The target is a threonine-phosphate decarboxylase from Pseudomonadota. Its binding site is mostly helical, with a few loop residues, and the binder is an 87-residue miniprotein.

Target sequence: MAPDHGGGLRAAASAWGRPPADWLDLSTGISPWSWPVPAIPTPVWQRLPEPDGLPDIARTWAGAPEQAGCLPVPGTQAVIQRLPHCLPPSRVGVPHPGYAEHAHCWRQAGHHVIPLPHDSVAPPLETLDVLVWINPNNPTGRRTPAGRLAAWHRQLAARSGLLVVDEAFIDTEPVASLATLTGSEGLLVLRSLGKFFGLAGLRAGLVFGPRALCARLDAELGPWAVSHPARWVMARALADRPWQVAQRYRLAGAAQRLADCLAHHGLPPAGGTGLFQYCPHPRAATLHGALAARGILTRHFAEPSALRFGLPGQSHDWRRLEAALRAASPDREGGEPLHHVDGPRGDC

Starting binder: MSKEEKDLYKIGALLVELEELVKKYQKGKGTKKDKKRIKEIAKELKKVAKRYNKNQPDPGEKINLPFEDVEDVKNPEDITESSFKNL

Predicted starting complex, target first:
Amino acid sequence: MAPDHGGGLRAAASAWGRPPADWLDLSTGISPWSWPVPAIPTPVWQRLPEPDGLPDIARTWAGAPEQAGCLPVPGTQAVIQRLPHCLPPSRVGVPHPGYAEHAHCWRQAGHHVIPLPHDSVAPPLETLDVLVWINPNNPTGRRTPAGRLAAWHRQLAARSGLLVVDEAFIDTEPVASLATLTGSEGLLVLRSLGKFFGLAGLRAGLVFGPRALCARLDAELGPWAVSHPARWVMARALADRPWQVAQRYRLAGAAQRLADCLAHHGLPPAGGTGLFQYCPHPRAATLHGALAARGILTRHFAEPSALRFGLPGQSHDWRRLEAALRAASPDREGGEPLHHVDGPRGDC
Amino acid sequence: MSKEEKDLYKIGALLVELEELVKKYQKGKGTKKDKKRIKEIAKELKKVAKRYNKNQPDPGEKINLPFEDVEDVKNPEDITESSFKNL
């Protein structure tokens, strides 16, 4: 069974009888403020991509050493799906809660997947050929210190093992990235342009790691895996450091505001990043439905029971979220109790 | 670009330059010219951030600078990571 994902606005619109344009989508960790894509020249649309300067730009951006392999990919999902096919059957540790596609894709490729606590400080590395880690963790926001990850890398590499670090949400705190260590064997780092840059629809991501493993993954993906427009946009967005720094400061403020708002309405986050807040709640499914009935789409997780909230962008989006949380906040003095929502609006 | 977008970009550009100069000082390579530039940047950042923040409808959209007062940046070579947020 394929894992569930956020961003299903058309499905939500159908289920709750509300047009897609009427939704505030907080079900992904995608920034509401996208990098301002310039007009793309006609030749970029017409010509197939050819080798260019993008890997060098990306290494500079990530602080990866010159000797590190750097592979542009059509979203990091492509790596998650295809990397397991580049390795012999392996014992693979994955964090739980975590991003479910990792465990799913490694299992589908015939590996022995071992779920590990997402907050583990001492995973049983001697039992693993591959450790997949997510830092900051999706959906919990848990951080594992870079020094600890570096130590896990060295231990795995000493046994010809592999540490894979999914850094899709690292860009609000890029100093914590392991990309600087990707010049040696046994480490693969995934970076995304879909979240922080607000370019999820571009389908653009990056892999940093051993040149031989990057080349094997490149062969697995095949020619022209990343569209020419995507490569063109990536090169320019990664080079735009003033925008990235300004974005980091904007997201930090917005993330704190969201955390404060949620805490005020009885949903204190247990963790978060600059792009989302994670709220364990015993009745998360009910709250998800109550917010969806008001056109606010969140990401629901059944086990552990929780919601993840992305950022509102515009001032009216913030007011809309606050009003919906107030209406759905059942246990305040003078407020109405939370009750079960029987499903989509059309089910009533 | 809107006026607010231009101000945000300018804040970002000034912070990039500040980060570079502070790191240069922390490596013992800072000059008297660099120290003067750091002070100029801090003053301009306060001006632009105040203008940008004045136009934000909600406190959570405001930019918090990695320093509170230009006078608190008296000796850049003594600056630690705790002195500058997110740099």
């Amino acid at each position: 069974m394929a894992p569930d994902h956020g961003g299903g606005l058309r499905a939500a619109a159908s289920a709750w009888g509300r047009p897609p344009a009427d939704w505030l989508d907080l079900s992904t960790g995608i920034s509401p403020w996208s990098w301002p894509v310039p007009a793309i020249p006609t030749p970029v649309w017409q010509r197939l991509p050819e080798p260019d300067g993008l890997p060098d730009i990306a290494r500079t951006w990530a602080g990866a050493p010159e000797q590190a392999g750097c592979l542009p990919v059509p979203g990091t999902q492509a790596v998650i799906q295809r990397l397991p096919h580049c390795l012999p059957p392996s014992r693979v540790g994955v964090p739980h809660p975590g991003y479910a596609e990792h465990a799913h894709c490694w299992r589908q490729a015939g590996h022995h997947v071992i779920p590990l606590p997402h907050d583990s400080v001492a995973p049983p590395l001697e039992t693993l050929d591959v450790l997949v880690w997510i830092n900051p963790n999706n959906p919990t926001g848990r951080r594992t210190p870079a020094g600890r990850l570096a130590a896990w890398h060295r231990q795995l590499a000493a046994r010809s093992g592999l540490l894979v670090v999914d850094e899709a949400f690292i860009d609000t705190e890029p100093v914590a990235s392991l990309a600087t260590l990707t010049g040696s064997e046994g480490l693969l780092v995934l970076r995304s342009l879909g979240k922080f840059f607000g370019l999820a629809g571009l389908r653009a991501g990056l892999v940093f790691g051993p040149r031989a493993l990057c080349a094997r993954l490149d062969a697995e993906l095949g020619p022209w895996a990343v569209s020419h427009p995507a490569r063109w946009v990536m090169a320019r967005a990664l080079a735009d450091r003033p925008w990235q720094v300004a974005q980091r400061y904007r997201l930090a403020g917005a993330a704190q505001r969201l955390a404060d708002c949620l805490a005020h309405h009885g949903l204190p986050p247990a963790g978060g990043t600059g792009l989302f807040q994670y709220c364990p709640h015993p009745r998360a499914a009910t709250l998800h439905g109550a917010l969806a009935a008001r056109g606010i789409l969140t990401r629901h997780f059944a086990e552990p029971s929780a919601l993840r909230f992305g950022l509102p962008g515009q001032s009216h989006d913030w007011r809309r979220l606050e009003a919906a949380l107030r209406a759905a906040s059942p246990d305040r003095e003078g407020g109405e109790p939370l009750h079960h929502v029987d499903g989509p609006r059309g089910d009533c | 670009m809107s006026k607010e977008e231009k101000d945000l970009y300018k804040i970002g550009a000034l912070l990039v330059e500040l980060e570079e100069l502070v790191k240069k000082y922390q490596k013992g390579k800072g000059t008297k010219k660099d120290k003067k530039r750091i002070k100029e940047i801090a003053k301009e950042l306060k001006k632009v951030a105040k203008r940008y923040n004045k136009n934000q409808p909600d406190p959570g959209e405001k930019i918090n600078l990695p320093f509170e007062d230009v006078e608190d940046v008296k000796n850049p070579e003594d600056i630690t990571e705790s002195s500058f947020k997110n740099l």

Every statement about binding is inferred from computed structures, and nothing has been measured. Each mutant is made from, and compared with, the best binder so far, called the working design.

## Mutant 1

Binder G12, in the first helix, grazes target P242, V245 and A246, while loop residue E61 forms a salt bridge with target R257. Is predicted binding worse or better with G12->V/E61->P?

Prediction: Far worse, and the starting binder stays. No reliable pose emerges. Valine may crowd the target helix, or proline may distort the loop while removing the salt bridge, but the two effects cannot be separated.

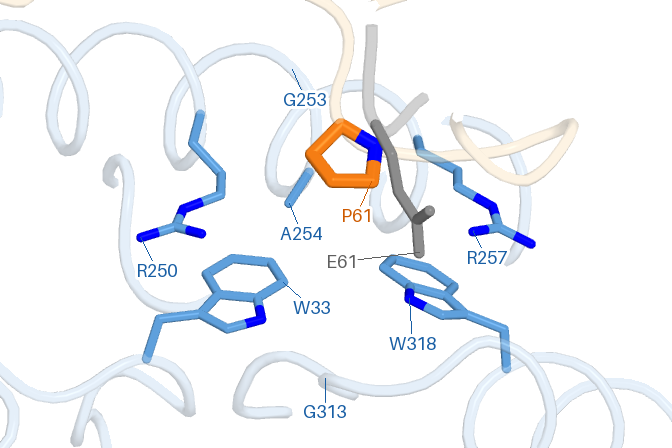
E61->P, overlaid on the earlier pose near target W33, R257 and W318, with the old side chain gray, the new one orange and target residues blue. In every panel, a dashed line is a polar contact in that particular model; the text counts only contacts that most of the models share.

## Mutant 2

Binder E20, in the first helix, only brushes target R241. Does E20->D represent an improvement in predicted binding?

Prediction: No, it is about the same, and the mutation is set aside. The shorter acid also brushes R241, and binder E61 gains a hydrogen bond to target W33. Keeping the charge at a marginal contact probably changes little.

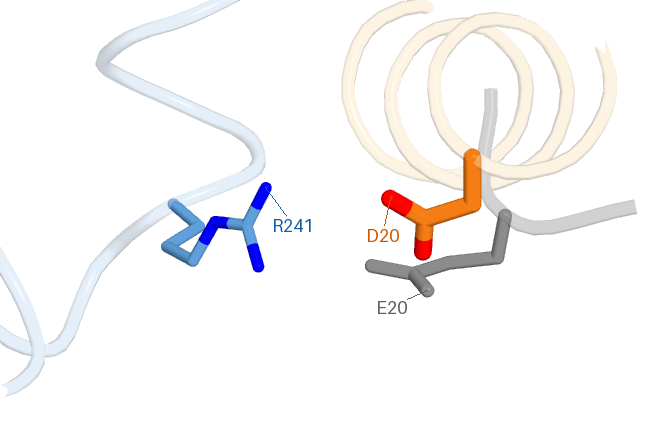
E20->D beside target R241.

## Mutant 3

Binder loop residue G60 lightly touches target G253, A254 and R257, and its neighbor E61 pairs with R257. Should G60->D/E61->Q be avoided?

Prediction: Not necessarily; it is roughly neutral, and the working design stands. D60 rests against R257, while Q61 lies on target W33 and hydrogen-bonds to the backbone of target G313. These contacts may offset the lost salt bridge.

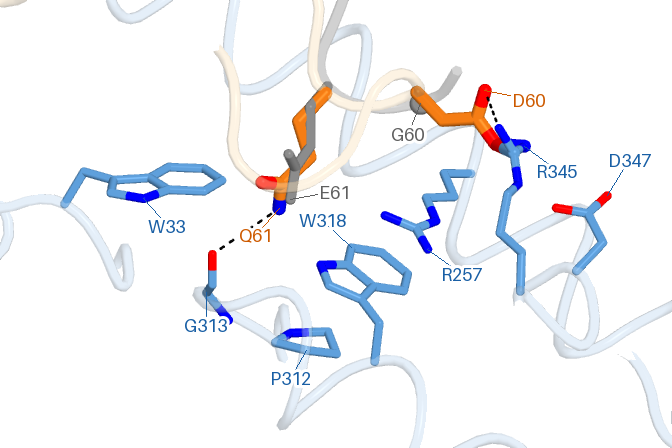
G60->D/E61->Q with target W33, R257, G313 and W318.

## Mutant 4

L87, the binder's last residue, makes only glancing contact with target Y249. Could L87->F be a favorable change?

Prediction: Yes, highly favorable, and this becomes the working design. F87 packs against target Y249 and A252. The ring may cover this patch better, although so small a change in contacts may not explain so large a gain.

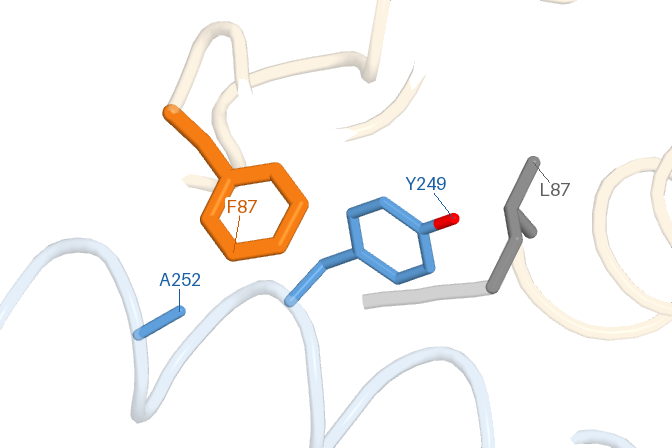
L87->F near target Y249 and A252, with the old binder overlaid on the new pose.

## Mutant 5

Binder L15, in the first helix, sits against target V245 and Y249. How is the L15->I mutant expected to bind compared with the working design?

Prediction: More weakly, so leucine stays. I15 touches the same residues and binder Y9 gains contact with target P242, but binder E19 loses a salt bridge to target R248. Isoleucine branches close to the backbone and may fit this helix less comfortably.

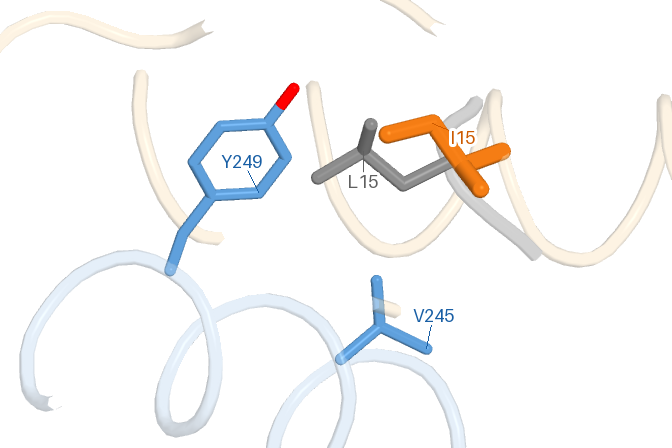
L15->I against target V245 and Y249.

## Mutant 6

In the current working design, binder loop residue E61 rests on target W33. Does E61->I compromise predicted recognition of the target?

Prediction: No, recognition improves, and the mutation joins F87 in the working design. I61 nestles among target W33, R250, G253, A254 and W318, a largely nonpolar pocket that probably suits a hydrocarbon better than an acid.

The pose also shifts. Binder Y9 trades packing on target D240 for P242, binder P57 meets target S315, and the backbone of binder D58 hydrogen-bonds to target R319. Binder E19 loses its bonds to target R248 and Y249.

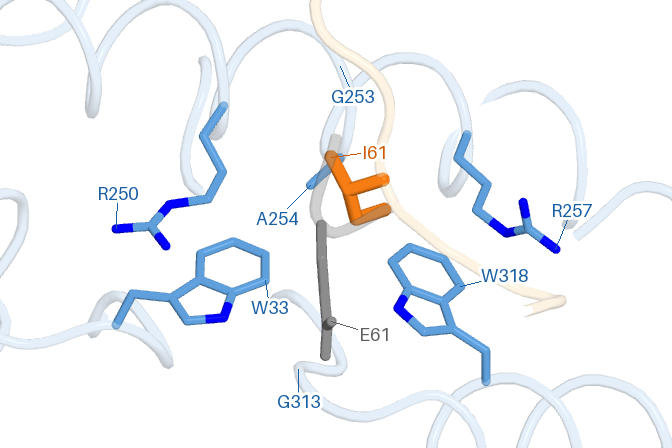
E61->I among target W33, R250, G253, A254 and W318.

## Mutant 7

Binder loop residue P57 lies against target S315. Is predicted binding worse or better with P57->L?

Prediction: Worse, so proline stays. L57 hardly reaches S315, and the backbone hydrogen bonds from binder D58 and P59 to target R319 and S315, respectively, disappear. Proline's rigidity probably holds the loop in shape for those bonds.

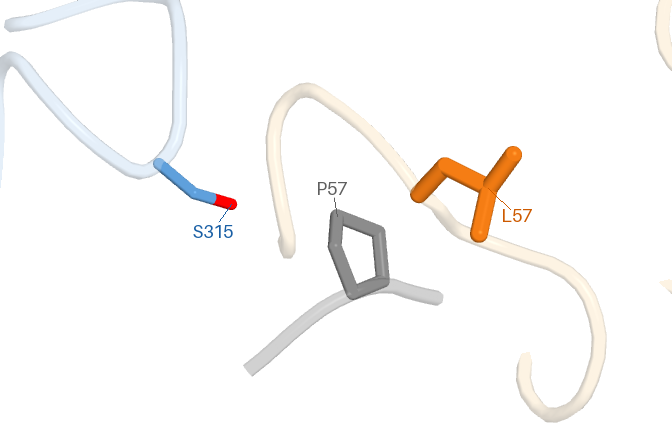
P57->L beside target S315.

## Mutant 8

The backbone of binder loop residue G60 now hydrogen-bonds to target R257. Does G60->W improve predicted binding?

Prediction: No, it is a large regression and is discarded. W60 packs on R257, but the pose moves, and binder P57 and D58 lose their respective holds on target S315 and R319. Aspartate was tolerated here in mutant 3, alongside another mutation, so tryptophan's bulk is a likelier cause than the loss of glycine itself.

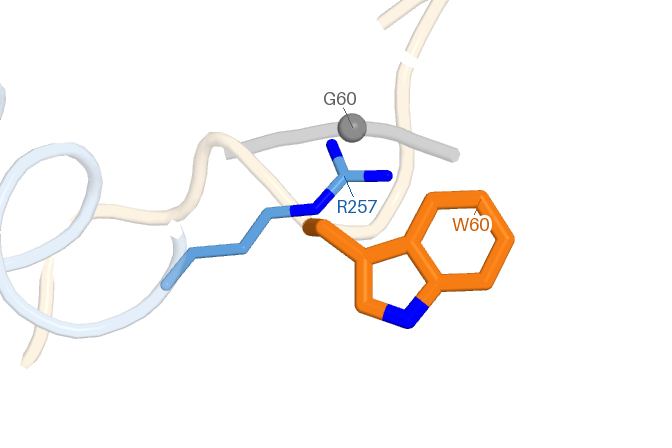
G60->W beside target R257.

## Mutant 9

Binder I61 fills the pocket by target W33 and W318, and binder K85, in the terminal loop, touches target V175. Should I61->E/K85->F be avoided?

Prediction: Yes, binding drops, and neither mutation is kept. E61 retains only W33, and F85 merely grazes target Y249. The pose shifts, and the loop's backbone bonds to target S315 and R319 vanish. Undoing mutant 6 could account for the decline, leaving the effect of F85 unknown.

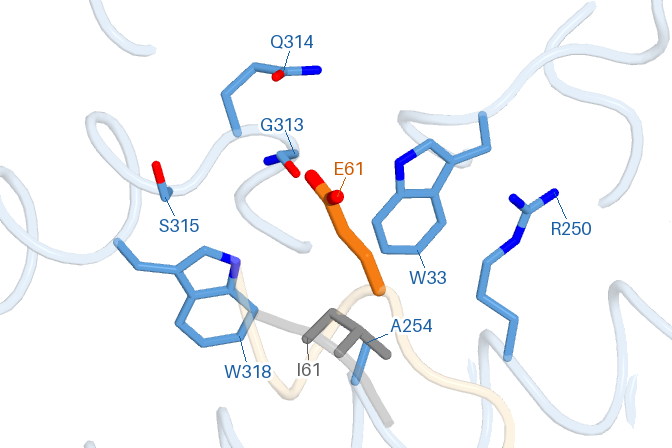
I61->E with target W33, R250, A254 and W318.

## Mutant 10

Binder Y9, in the first helix, hydrogen-bonds to target D240 and packs against target P242 and W243. Could Y9->E be a favorable change?

Prediction: No, it is unfavorable, and tyrosine stays. E9 only skims P242, and new contacts from binder V16 to target P242 and binder P59 to target R257 do not compensate. Losing both the ring and its hydrogen bond probably matters, and D240 may repel the acid.

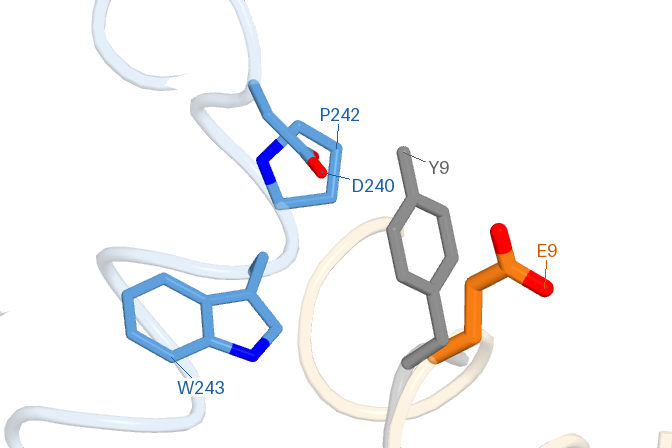
Y9->E near target D240, P242 and W243.

## Mutant 11

Binder F87, at the chain's end, now lies on target V245 and Y249. How is the F87->Q mutant expected to bind compared with the working design?

Prediction: About equally well, so F87 is retained. Q87 makes just a faint contact with target A252. The ring therefore seems dispensable in this design, which cautions against crediting the gain in mutant 4 to aromatic packing alone.

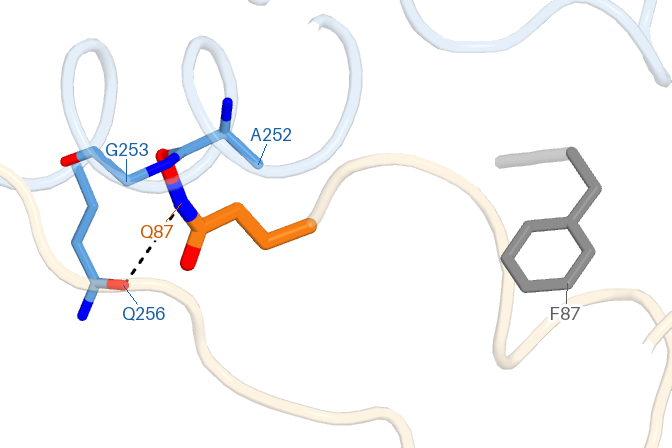
F87->Q near target A252, G253 and Q256, with the old binder overlaid on the new pose.

## Mutant 12

Binder Y9 still bonds to target D240 and covers target P242 and W243. Does Y9->K compromise predicted recognition?

Prediction: Yes, and the working design is unchanged. Although lysine could in principle pair with D240, K9 makes no lasting contact. Binder A13 loses target P242 as binder V16 gains it. Neither charge replaces tyrosine, suggesting that its shape and hydrogen bonding matter more.

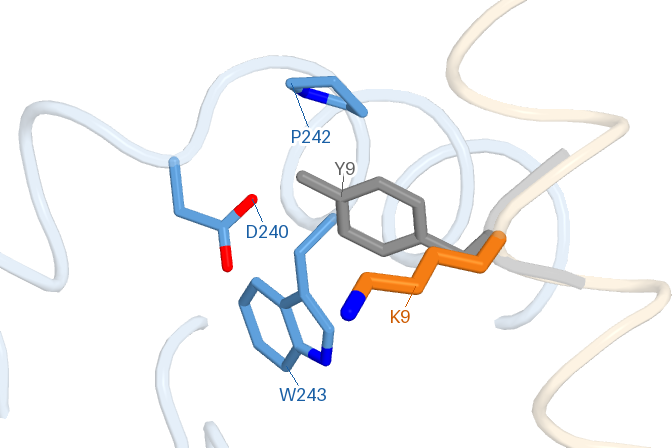
Y9->K near target D240, P242 and W243.

## Mutant 13

The ring of binder Y9 meets target P242 and W243, and the residue hydrogen-bonds to target D240. Is predicted binding worse or better with Y9->F, which removes only the hydroxyl?

Prediction: Far worse, so tyrosine stays. F9 keeps P242 but loses D240 and W243. Binder L8 also loses target R250, and binder P59 trades target W318 for R257. The hydroxyl probably anchors the ring, though the contacts do not explain why phenylalanine fares worse than either charged residue.

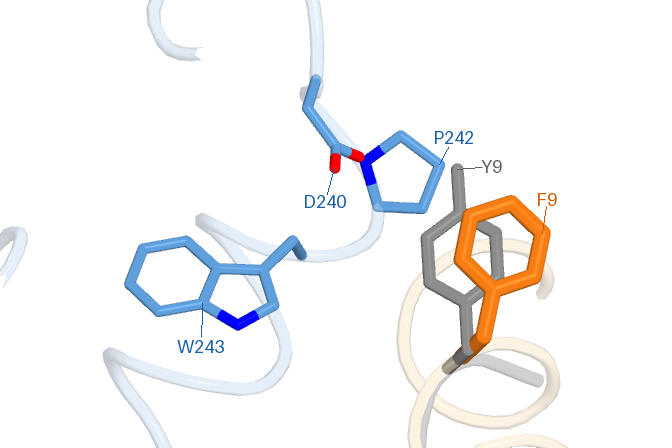
Y9->F near target D240, P242 and W243.

## Mutant 14

Binder L65 just grazes target Y249, and binder D78 has no stable target contact; both are in loops. Does L65->V/D78->N represent an improvement in predicted binding?

Prediction: Yes, and both mutations are carried forward. Neither new residue touches the target consistently. Binder V16 gains target P242, while binder I63 loses target R250. These changes do not explain the gain, and neither mutation can be credited alone.

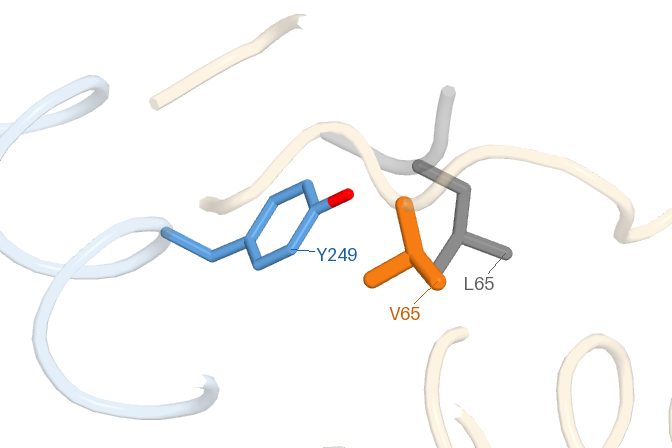
L65->V near target Y249.

## What the target wants

The best design is mutant 14, carrying E61->I/L65->V/D78->N/L87->F. It has a confidently modelled interface and is predicted to bind far better than the starting binder.

Final binder: MSKEEKDLYKIGALLVELEELVKKYQKGKGTKKDKKRIKEIAKELKKVAKRYNKNQPDPGIKINVPFEDVEDVKNPENITESSFKNF

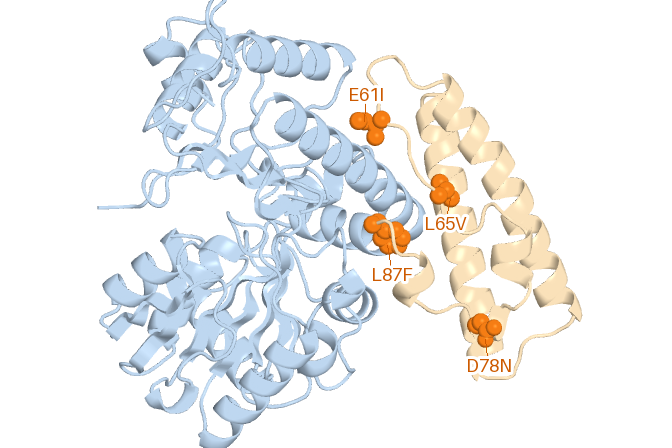
The final complex, with the target pale blue, the binder pale orange and the side chains that differ from the start as orange spheres.

In the binder's first helix, the predictions favor tyrosine at position 9, bonding to target D240 and covering P242 and W243, and leucine over isoleucine at 15, against target V245 and Y249. Nonpolar binder residues L8, A13 and V16 extend this face, while acidic E19 and E20 pair with target R241.

In the binder's loop, they favor proline at 57, a residue without much bulk at 60, and nonpolar isoleucine at 61 between target W33 and W318. This arrangement accompanies backbone bonds from binder D58 and P59 to target R319 and S315. Binder I63, P66, F84 and N86 gather around target Y249. Phenylalanine is favored over leucine at binder position 87, though glutamine later does about as well.

The predictions argue against replacing binder Y9 with a charged residue or phenylalanine, putting leucine at 57 or tryptophan at 60, returning an acid to 61, or combining valine at 12 with proline at 61.